# Reshaping a nanobody against a DUF6440 protein

How can one set of loops cover greasy side chains while also satisfying the polar groups between them? That was the problem posed by the DUF6440 domain-containing protein from Bacillota, whose strands and loops mix isoleucines with histidines, glutamates and lysines. All structures and outcomes here were model predictions, and none was tested by experiment.

Target: MFKKDSDKNKDSKKRFEEIHSENGVANGNRIIVDNETGVHYLFSWSGYSGGITPLLDKDGKPTIKPINE

Starting nanobody: QVQLQESGGGLVQAGGSLRLSCTVSGRISSIDIMGWFRQAAGKGREFVAAMYWSTGSAYHTDSVKGRFTISKDSAKNTMYLQMNSLKPEDTAVYYCAHLKDYSITVRPEDYDNWGQGTQVTVSS

The two are predicted to dock like this:
Amino acid sequence: MFKKDSDKNKDSKKRFEEIHSENGVANGNRIIVDNETGVHYLFSWSGYSGGITPLLDKDGKPTIKPINE
Amino acid sequence: QVQLQESGGGLVQAGGSLRLSCTVSGRISSIDIMGWFRQAAGKGREFVAAMYWSTGSAYHTDSVKGRFTISKDSAKNTMYLQMNSLKPEDTAVYYCAHLKDYSITVRPEDYDNWGQGTQVTVSS
């Protein structure tokens, strides 16, 4: 189901939120944030193969957004 | 290069409301972050709120949570800050900011582009 850019009508969001995707013909990349920990992940796929890794900040640590406790 | 222009500032009595707008000239990528900062006289720029441009999911600093709401209208390339229950402590120049990166950050030095600012003055 498509979501509008405004998310004002939903108070709960999925723990794992896709914030970006880019797709070629047989490959793609997605950025997924874990809303419980603030960690961002890159999911990269080609054909039927894929992998996921935490995205790192400039200090080489997992990129973490602020979260509400 | 993105250019940002704030509007909607002014003088308001405590308890009142204002809605700030930030109109963006140029292209904002779905991966980008848009946010609001403020600067009171004699202080540095303080984080207020930011959001993923793609989803509109947001983070607000604790002192404004429940009173301020960041939002957007992608069709108008415009971000908003609805400010309710205003207090004299909210008096500041408010800036919109744009970050070409995927993660929300509260650090003003991480943001790439800034508007000129709009004054909000809350009288007691």

Numbering runs sequentially along each chain, not by an antibody scheme. Each variant was built on and compared with the baseline, the best design up to that point.

## 1. S54→T/G56→S

In CDR2, S54 hydrogen-bonded to the backbone of target I19, while G56 had no steady contact. As for S54→T/G56→S, the binder ended up with far worse predicted binding and no reliable pose. A branched side chain or the loss of glycine's flexibility may have strained the loop.

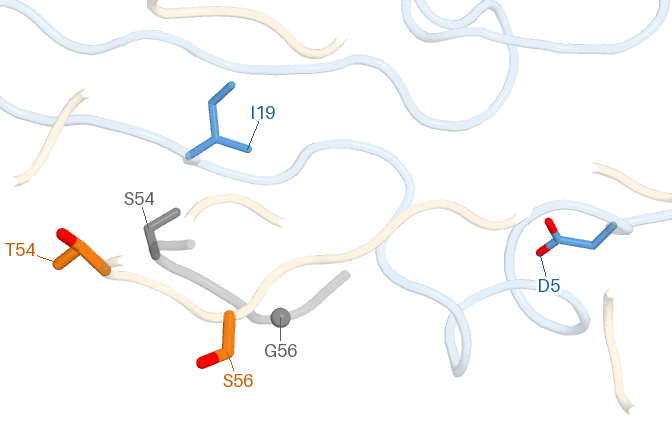
S54→T/G56→S near target D5 and I19, with old side chains gray, new ones orange and target residues blue. In every panel, a dashed line is a polar contact in that particular model; the text goes by what most predictions agree on, which may be fewer bonds.

## 2. S54→Q/I104→A

S54 again gave up its place beside target I19, and CDR3's I104 had rested on target P66. After S54→Q/I104→A, the binder was predicted to bind about as before. Q54 lay against target H20, hydrogen-bonding to it and to the S21 backbone, and A104 met target K65. However, the bonds from binder S30 to target H20 and binder T55 to target E17 disappeared, perhaps cancelling the gains. The starting design remained the baseline.

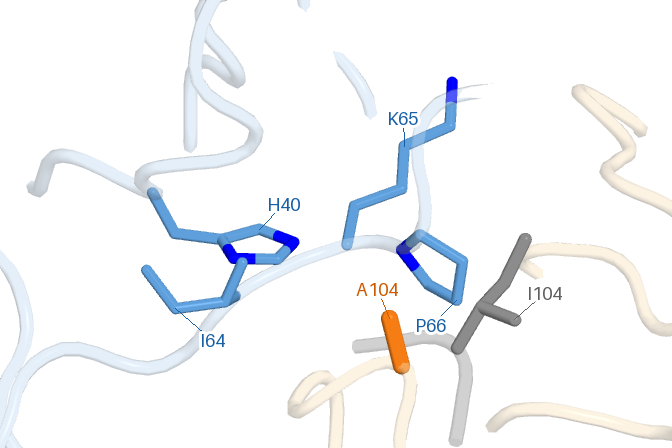
I104→A beside target H40, I64, K65 and P66.

## 3. S30→Y/T55→V

CDR1's S30 hydrogen-bonded to target H20; CDR2's T55 bonded to target E17 and touched I19. From what the model said, S30→Y/T55→V likely diminished binding greatly, leaving no dependable pose. Valine keeps threonine's shape but cannot bond to a carboxylate, and tyrosine is much bulkier than serine. Either could have been responsible.

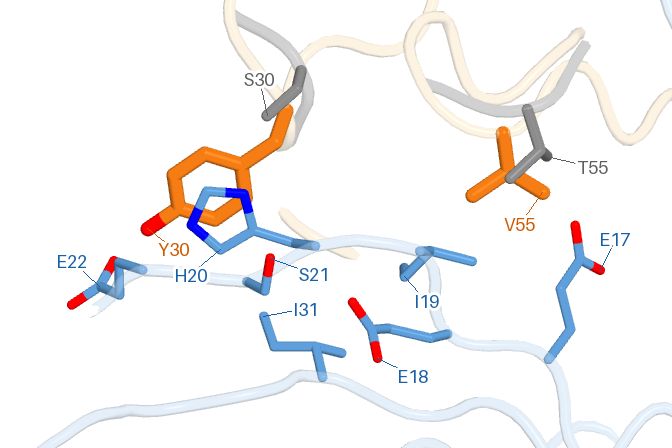
S30→Y/T55→V laid onto the baseline pose, along target E17 to E22 and I31.

## 4. M34→L/S54→Q

CDR1's M34 had no lasting target contact, and S54 held the target I19 backbone. As for M34→L/S54→Q, the binder ended up with better predicted binding, and this became the baseline. Q54 again engaged target H20 and the S21 backbone, while L34 stayed off the target. Binder S57 and the A58 backbone gained bonds to target K13, and the binder H60 backbone to target N68. Since Q54 had also appeared in a neutral variant, the gain seemed to depend on its partner substitution.

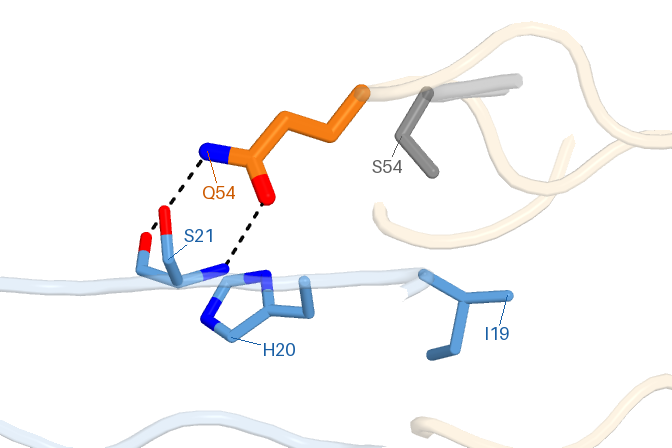
S54→Q beside target I19, H20 and S21.

## 5. Y102→F/I104→A

CDR3's Y102 covered target H20, I31 and L55 and bonded through its backbone to H40; I104 touched target P66. After Y102→F/I104→A, the binder likely bound far more loosely, and the model could not place it with confidence. A104 had been tolerated earlier, which cast suspicion on F102, although phenylalanine could have kept that backbone bond.

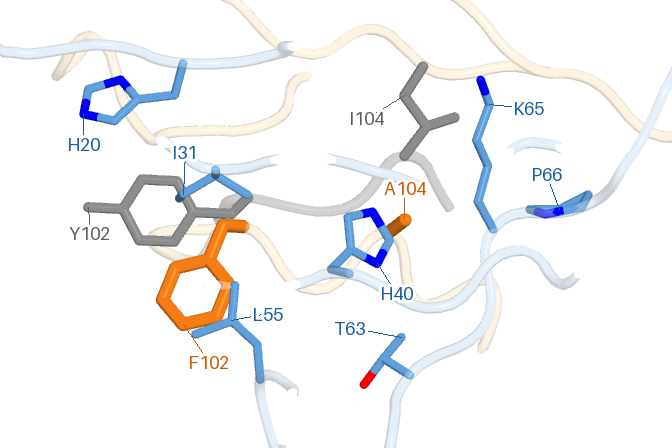
Y102→F/I104→A among target H20, I31, H40, L55 and P66.

## 6. Y52→F/S57→M

In CDR2, Y52 lay against target I19, H40 and K65 and hydrogen-bonded to H40, while S57 bonded to target K13 and E17. From what the model said, Y52→F/S57→M likely weakened binding sharply. No trustworthy pose emerged. Each substitution removed a hydroxyl, plausibly leaving polar target groups without partners.

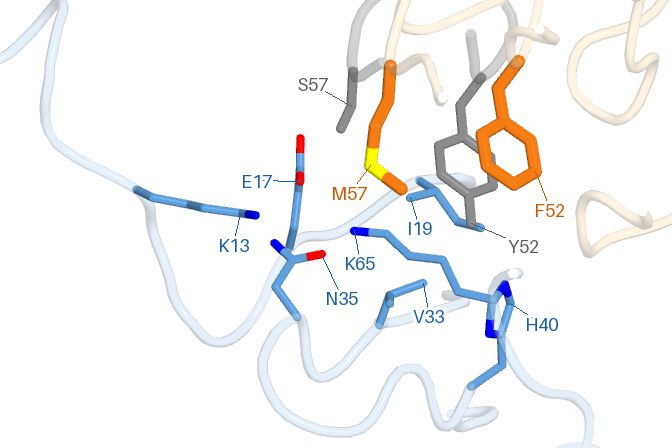
Y52→F/S57→M near target K13, E17, I19 and H40.

## 7. S57→D/Y59→F

S57 linked target K13 and E17, and nearby Y59 lay along target P66, I67 and N68. As for S57→D/Y59→F, predicted binding ended up far worse, with the pose unresolved. Aspartate might suit the lysine but would be expected to repel the glutamate, whereas serine can partner both. F59's share was unclear.

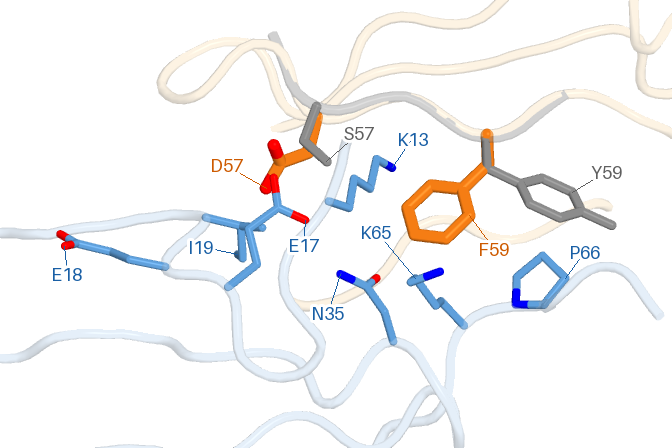
S57→D/Y59→F laid onto the baseline pose, near target K13, E17, K65 and P66.

## 8. Q54→M/Y102→F

Q54 bonded to target H20 and the S21 backbone, and Y102 covered target H20, I31 and L55. After Q54→M/Y102→F, the binder likely bound much more loosely and had no credible pose. Methionine offers glutamine's reach without its amide, so lost hydrogen bonds were one possible cause, alongside the missing tyrosine hydroxyl.

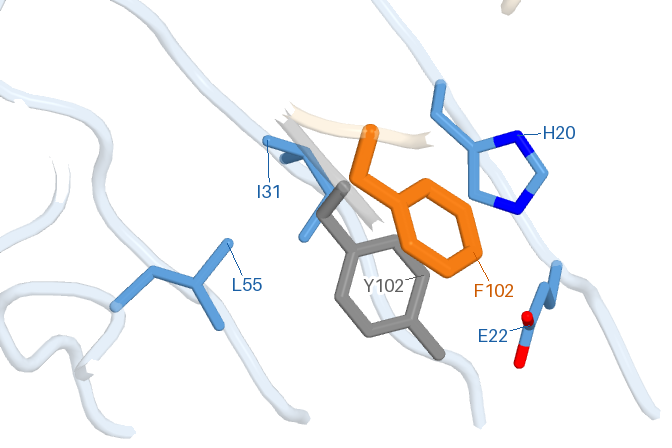
Y102→F beside target H20, E22, I31 and L55.

## 9. Q54→S/S103→T

Q54 held target H20 and S21, while CDR3's S103 hydrogen-bonded to the backbone of target I64 and K65. From what the model said, Q54→S/S103→T likely diminished binding severely, and placement became uncertain. Serine shortened the reach at 54, and threonine's extra methyl may have crowded the target backbone.

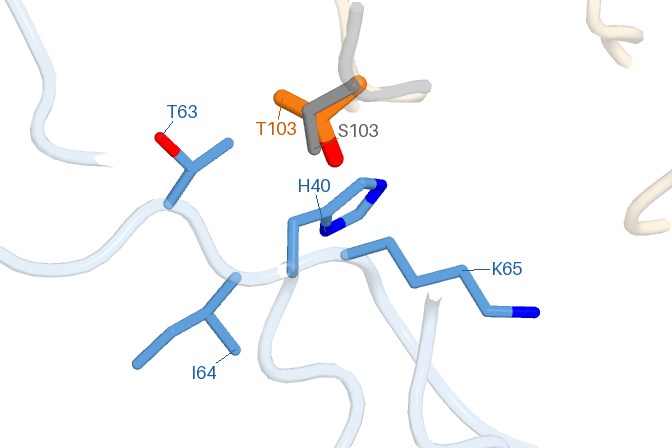
S103→T beside target H40, T63, I64 and K65.

## 10. D32→Y/I104→A

CDR1's D32 only grazed target H20, and I104 sat on target P66. As for D32→Y/I104→A, the binder ended up binding better in the prediction, and both substitutions entered the baseline. Y32 made no steady contact, and A104 touched target K65. Binder Y102 gained contact with target I19 and a hydrogen bond to H20, losing its backbone bond to H40. The benefit may have been indirect, through a resettled CDR3 or one less negative charge near an acidic strand.

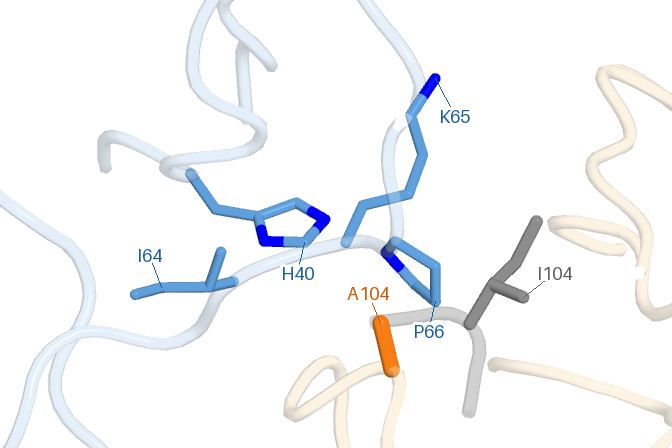
I104→A near target H40, I64, K65 and P66.

## 11. A58→G/L99→P

Neither A58 in CDR2 nor L99 in CDR3 had a steady target contact in this baseline. After A58→G/L99→P, the binder likely bound far tighter, and the pair was carried forward. G58 merely brushed target K13 and P99 stayed clear, but the pose shifted, bringing binder Y32 onto target I19, H20 and I31. Glycine frees a backbone and proline restrains one, so altered loop shapes may have seated the ring on this largely hydrophobic patch.

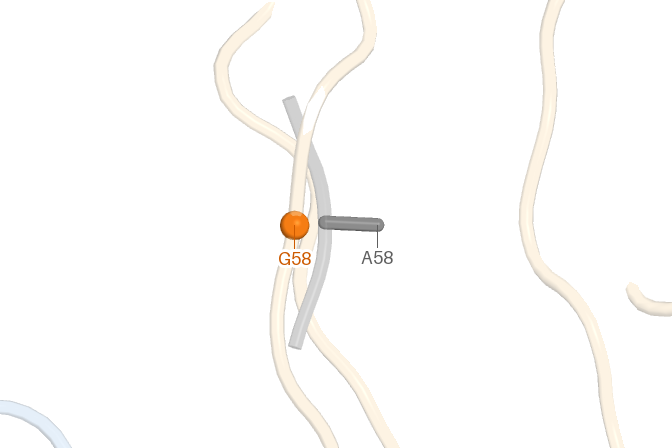
A58→G, with no target residue close enough to be drawn.

## 12. Q54→Y/Y102→F

Q54 still bonded to target H20 and S21. Y102 now lay against target H20, E22, I31 and L55 and hydrogen-bonded to E22. From what the model said, Q54→Y/Y102→F likely reduced binding greatly. Y54 covered target I19, H20 and S21 without hydrogen bonds, while F102 moved toward target H40, L55 and T63. Nonpolar contact apparently did not replace the polar anchors.

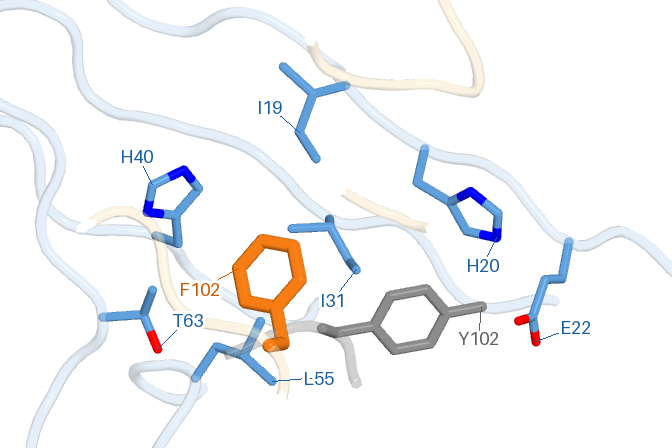
Y102→F among target H20, E22, H40, L55 and T63.

## 13. Q54→S/Y102→F

The same anchors were changed: Q54 on target H20 and S21, and Y102 on target E22 and its neighbours. As for Q54→S/Y102→F, the binder ended up with much poorer predicted binding. In a shifted pose, S54 bonded only to target H20, and F102 again left E22. Binder Y32 picked up a bond to target E22 but lost I19, evidently an inadequate trade.

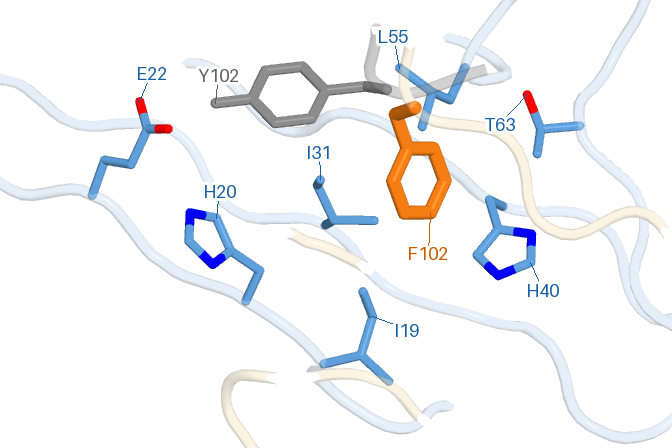
Y102→F near target I19, E22, H40 and L55.

## 14. Y32→T/Y59→W

Y32 covered target I19, H20 and I31, and Y59 rested on target K65 and P66. After Y32→T/Y59→W, the binder likely bound far more weakly. T32 made no steady contact, W59 kept only target K65, and the pose moved, breaking binder Q54's bond to target H20. Threonine was probably too small for its patch, and tryptophan possibly too large for its own.

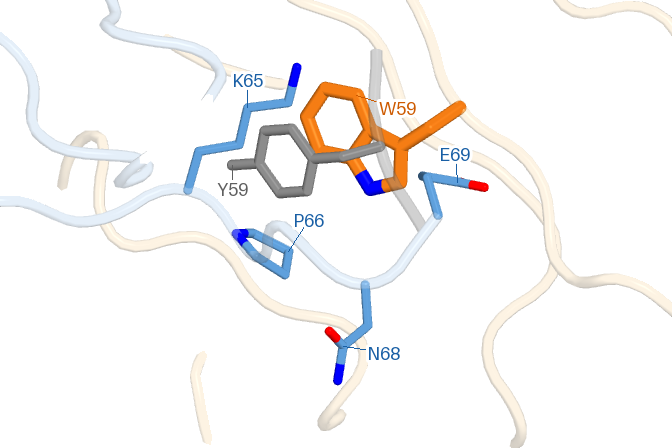
Y59→W beside target K65, P66, N68 and E69.

## 15. Y59→F/Y102→T

Y59 lay on target K65 and P66, while Y102 spanned target H20, E22, I31 and L55. From what the model said, Y59→F/Y102→T likely diminished binding. F59 kept both contacts, but T102 hardly reached target L55 and T63, and binder R107 came near the like-charged target K58. The contacts pointed mainly to position 102, where a short side chain could neither cover the patch nor reach target E22.

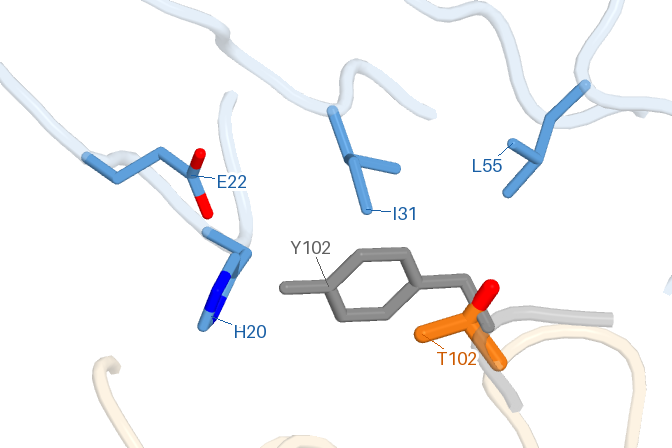
Y102→T beside target H20, E22, I31 and L55.

## 16. Y32→L/Q54→E

Y32 spanned target I19, H20 and I31, and Q54 bonded to target H20 and the S21 backbone. As for Y32→L/Q54→E, predicted binding ended up far worse. L32 touched only target H20. E54 kept its bond to that histidine but lost the one to S21, perhaps because a carboxylate cannot donate a hydrogen bond as an amide can.

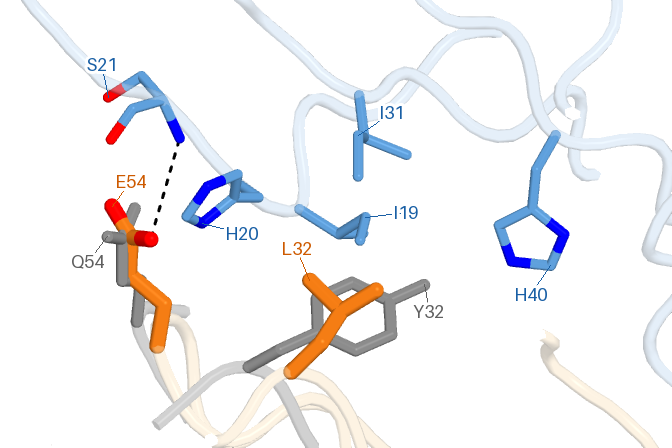
Y32→L/Q54→E near target I19, H20, S21 and I31.

## 17. Y52→R/Y102→V

Y52 touched target I19 and bonded to H40, and Y102 bonded to target E22 while covering I31 and L55. After Y52→R/Y102→V, the binder likely bound far more loosely, with no convincing pose. Two rings had given way to a flexible cation and a short branched group, neither likely to reproduce that fit.

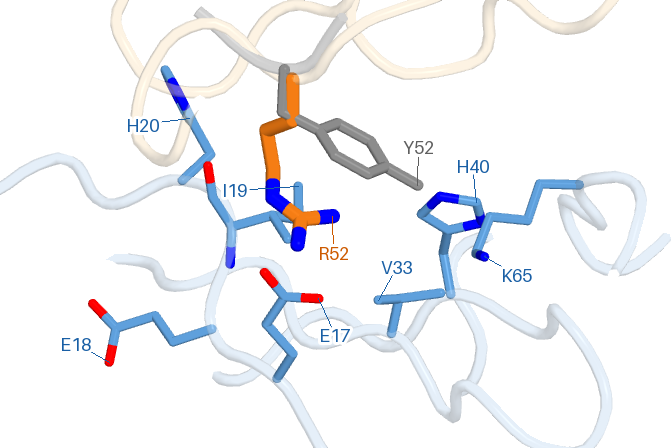
Y52→R laid onto the baseline pose, near target E17, I19, V33 and H40.

## 18. L34→M/A104→I

Neither L34 nor A104 had a steady target contact in the baseline. From what the model said, restoring the starting residues with L34→M/A104→I likely weakened binding greatly. M34 stayed off the target, while I104 pressed against target I31, H40 and L55. The pose shifted, separating binder Y32 from target I19 and breaking binder Q54's bond to target H20. The added bulk may have displaced better contacts, though M34 could have contributed.

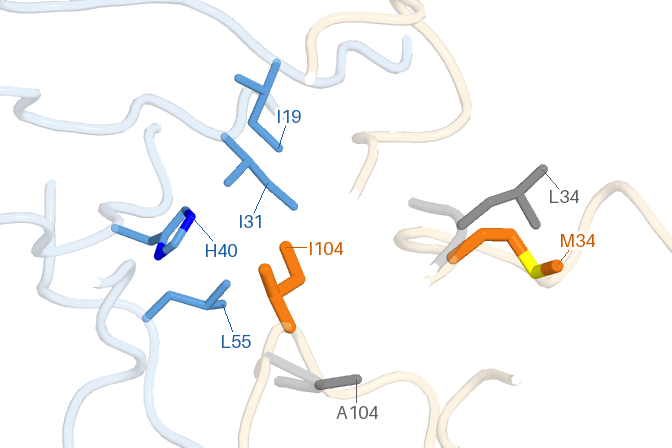
L34→M/A104→I near target I19, I31, H40 and L55.

## The resulting design

The best design was variant 11, carrying D32→Y/M34→L/S54→Q/A58→G/L99→P/I104→A. It had a confidently modelled interface and far better predicted binding than the start.

Final nanobody: QVQLQESGGGLVQAGGSLRLSCTVSGRISSIYILGWFRQAAGKGREFVAAMYWQTGSGYHTDSVKGRFTISKDSAKNTMYLQMNSLKPEDTAVYYCAHPKDYSATVRPEDYDNWGQGTQVTVSS

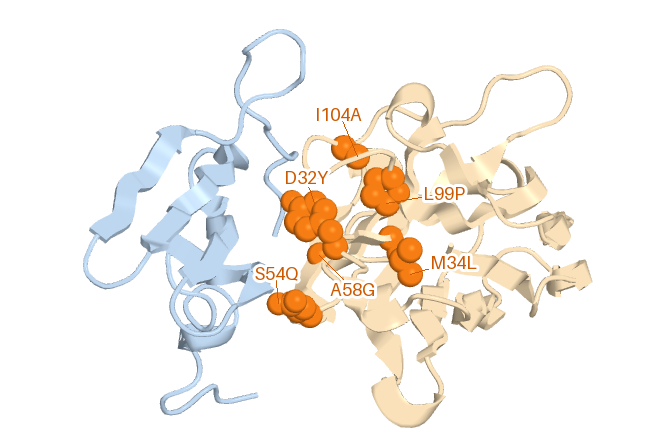
The whole final complex, with the target pale blue, the binder pale orange and side chains that differ from the start as orange spheres.

## What this target wants

The predictions favored tyrosines at three binder positions: 32 over target I19, H20 and I31; 52 against target I19 and bonded to H40; and 102 across target H20, I31 and L55 and bonded to E22. At binder 54 they favored glutamine, long and neutral enough to bond to both target H20 and the S21 backbone. A small hydroxyl at binder 57 suited target K13 and E17, and a single aromatic ring at 59 suited target K65 and P66.

Behind these contacts, the model preferred binder L34, G58, P99 and A104, which probably helped position the loops. Because substitutions came in pairs, individual credit remained uncertain. The predictions argued against shrinking the tyrosines, stripping the hydroxyl from 52 or 102, placing acids at 54 or 57, and adding bulk at 104 in the final pose, even where it created new contacts.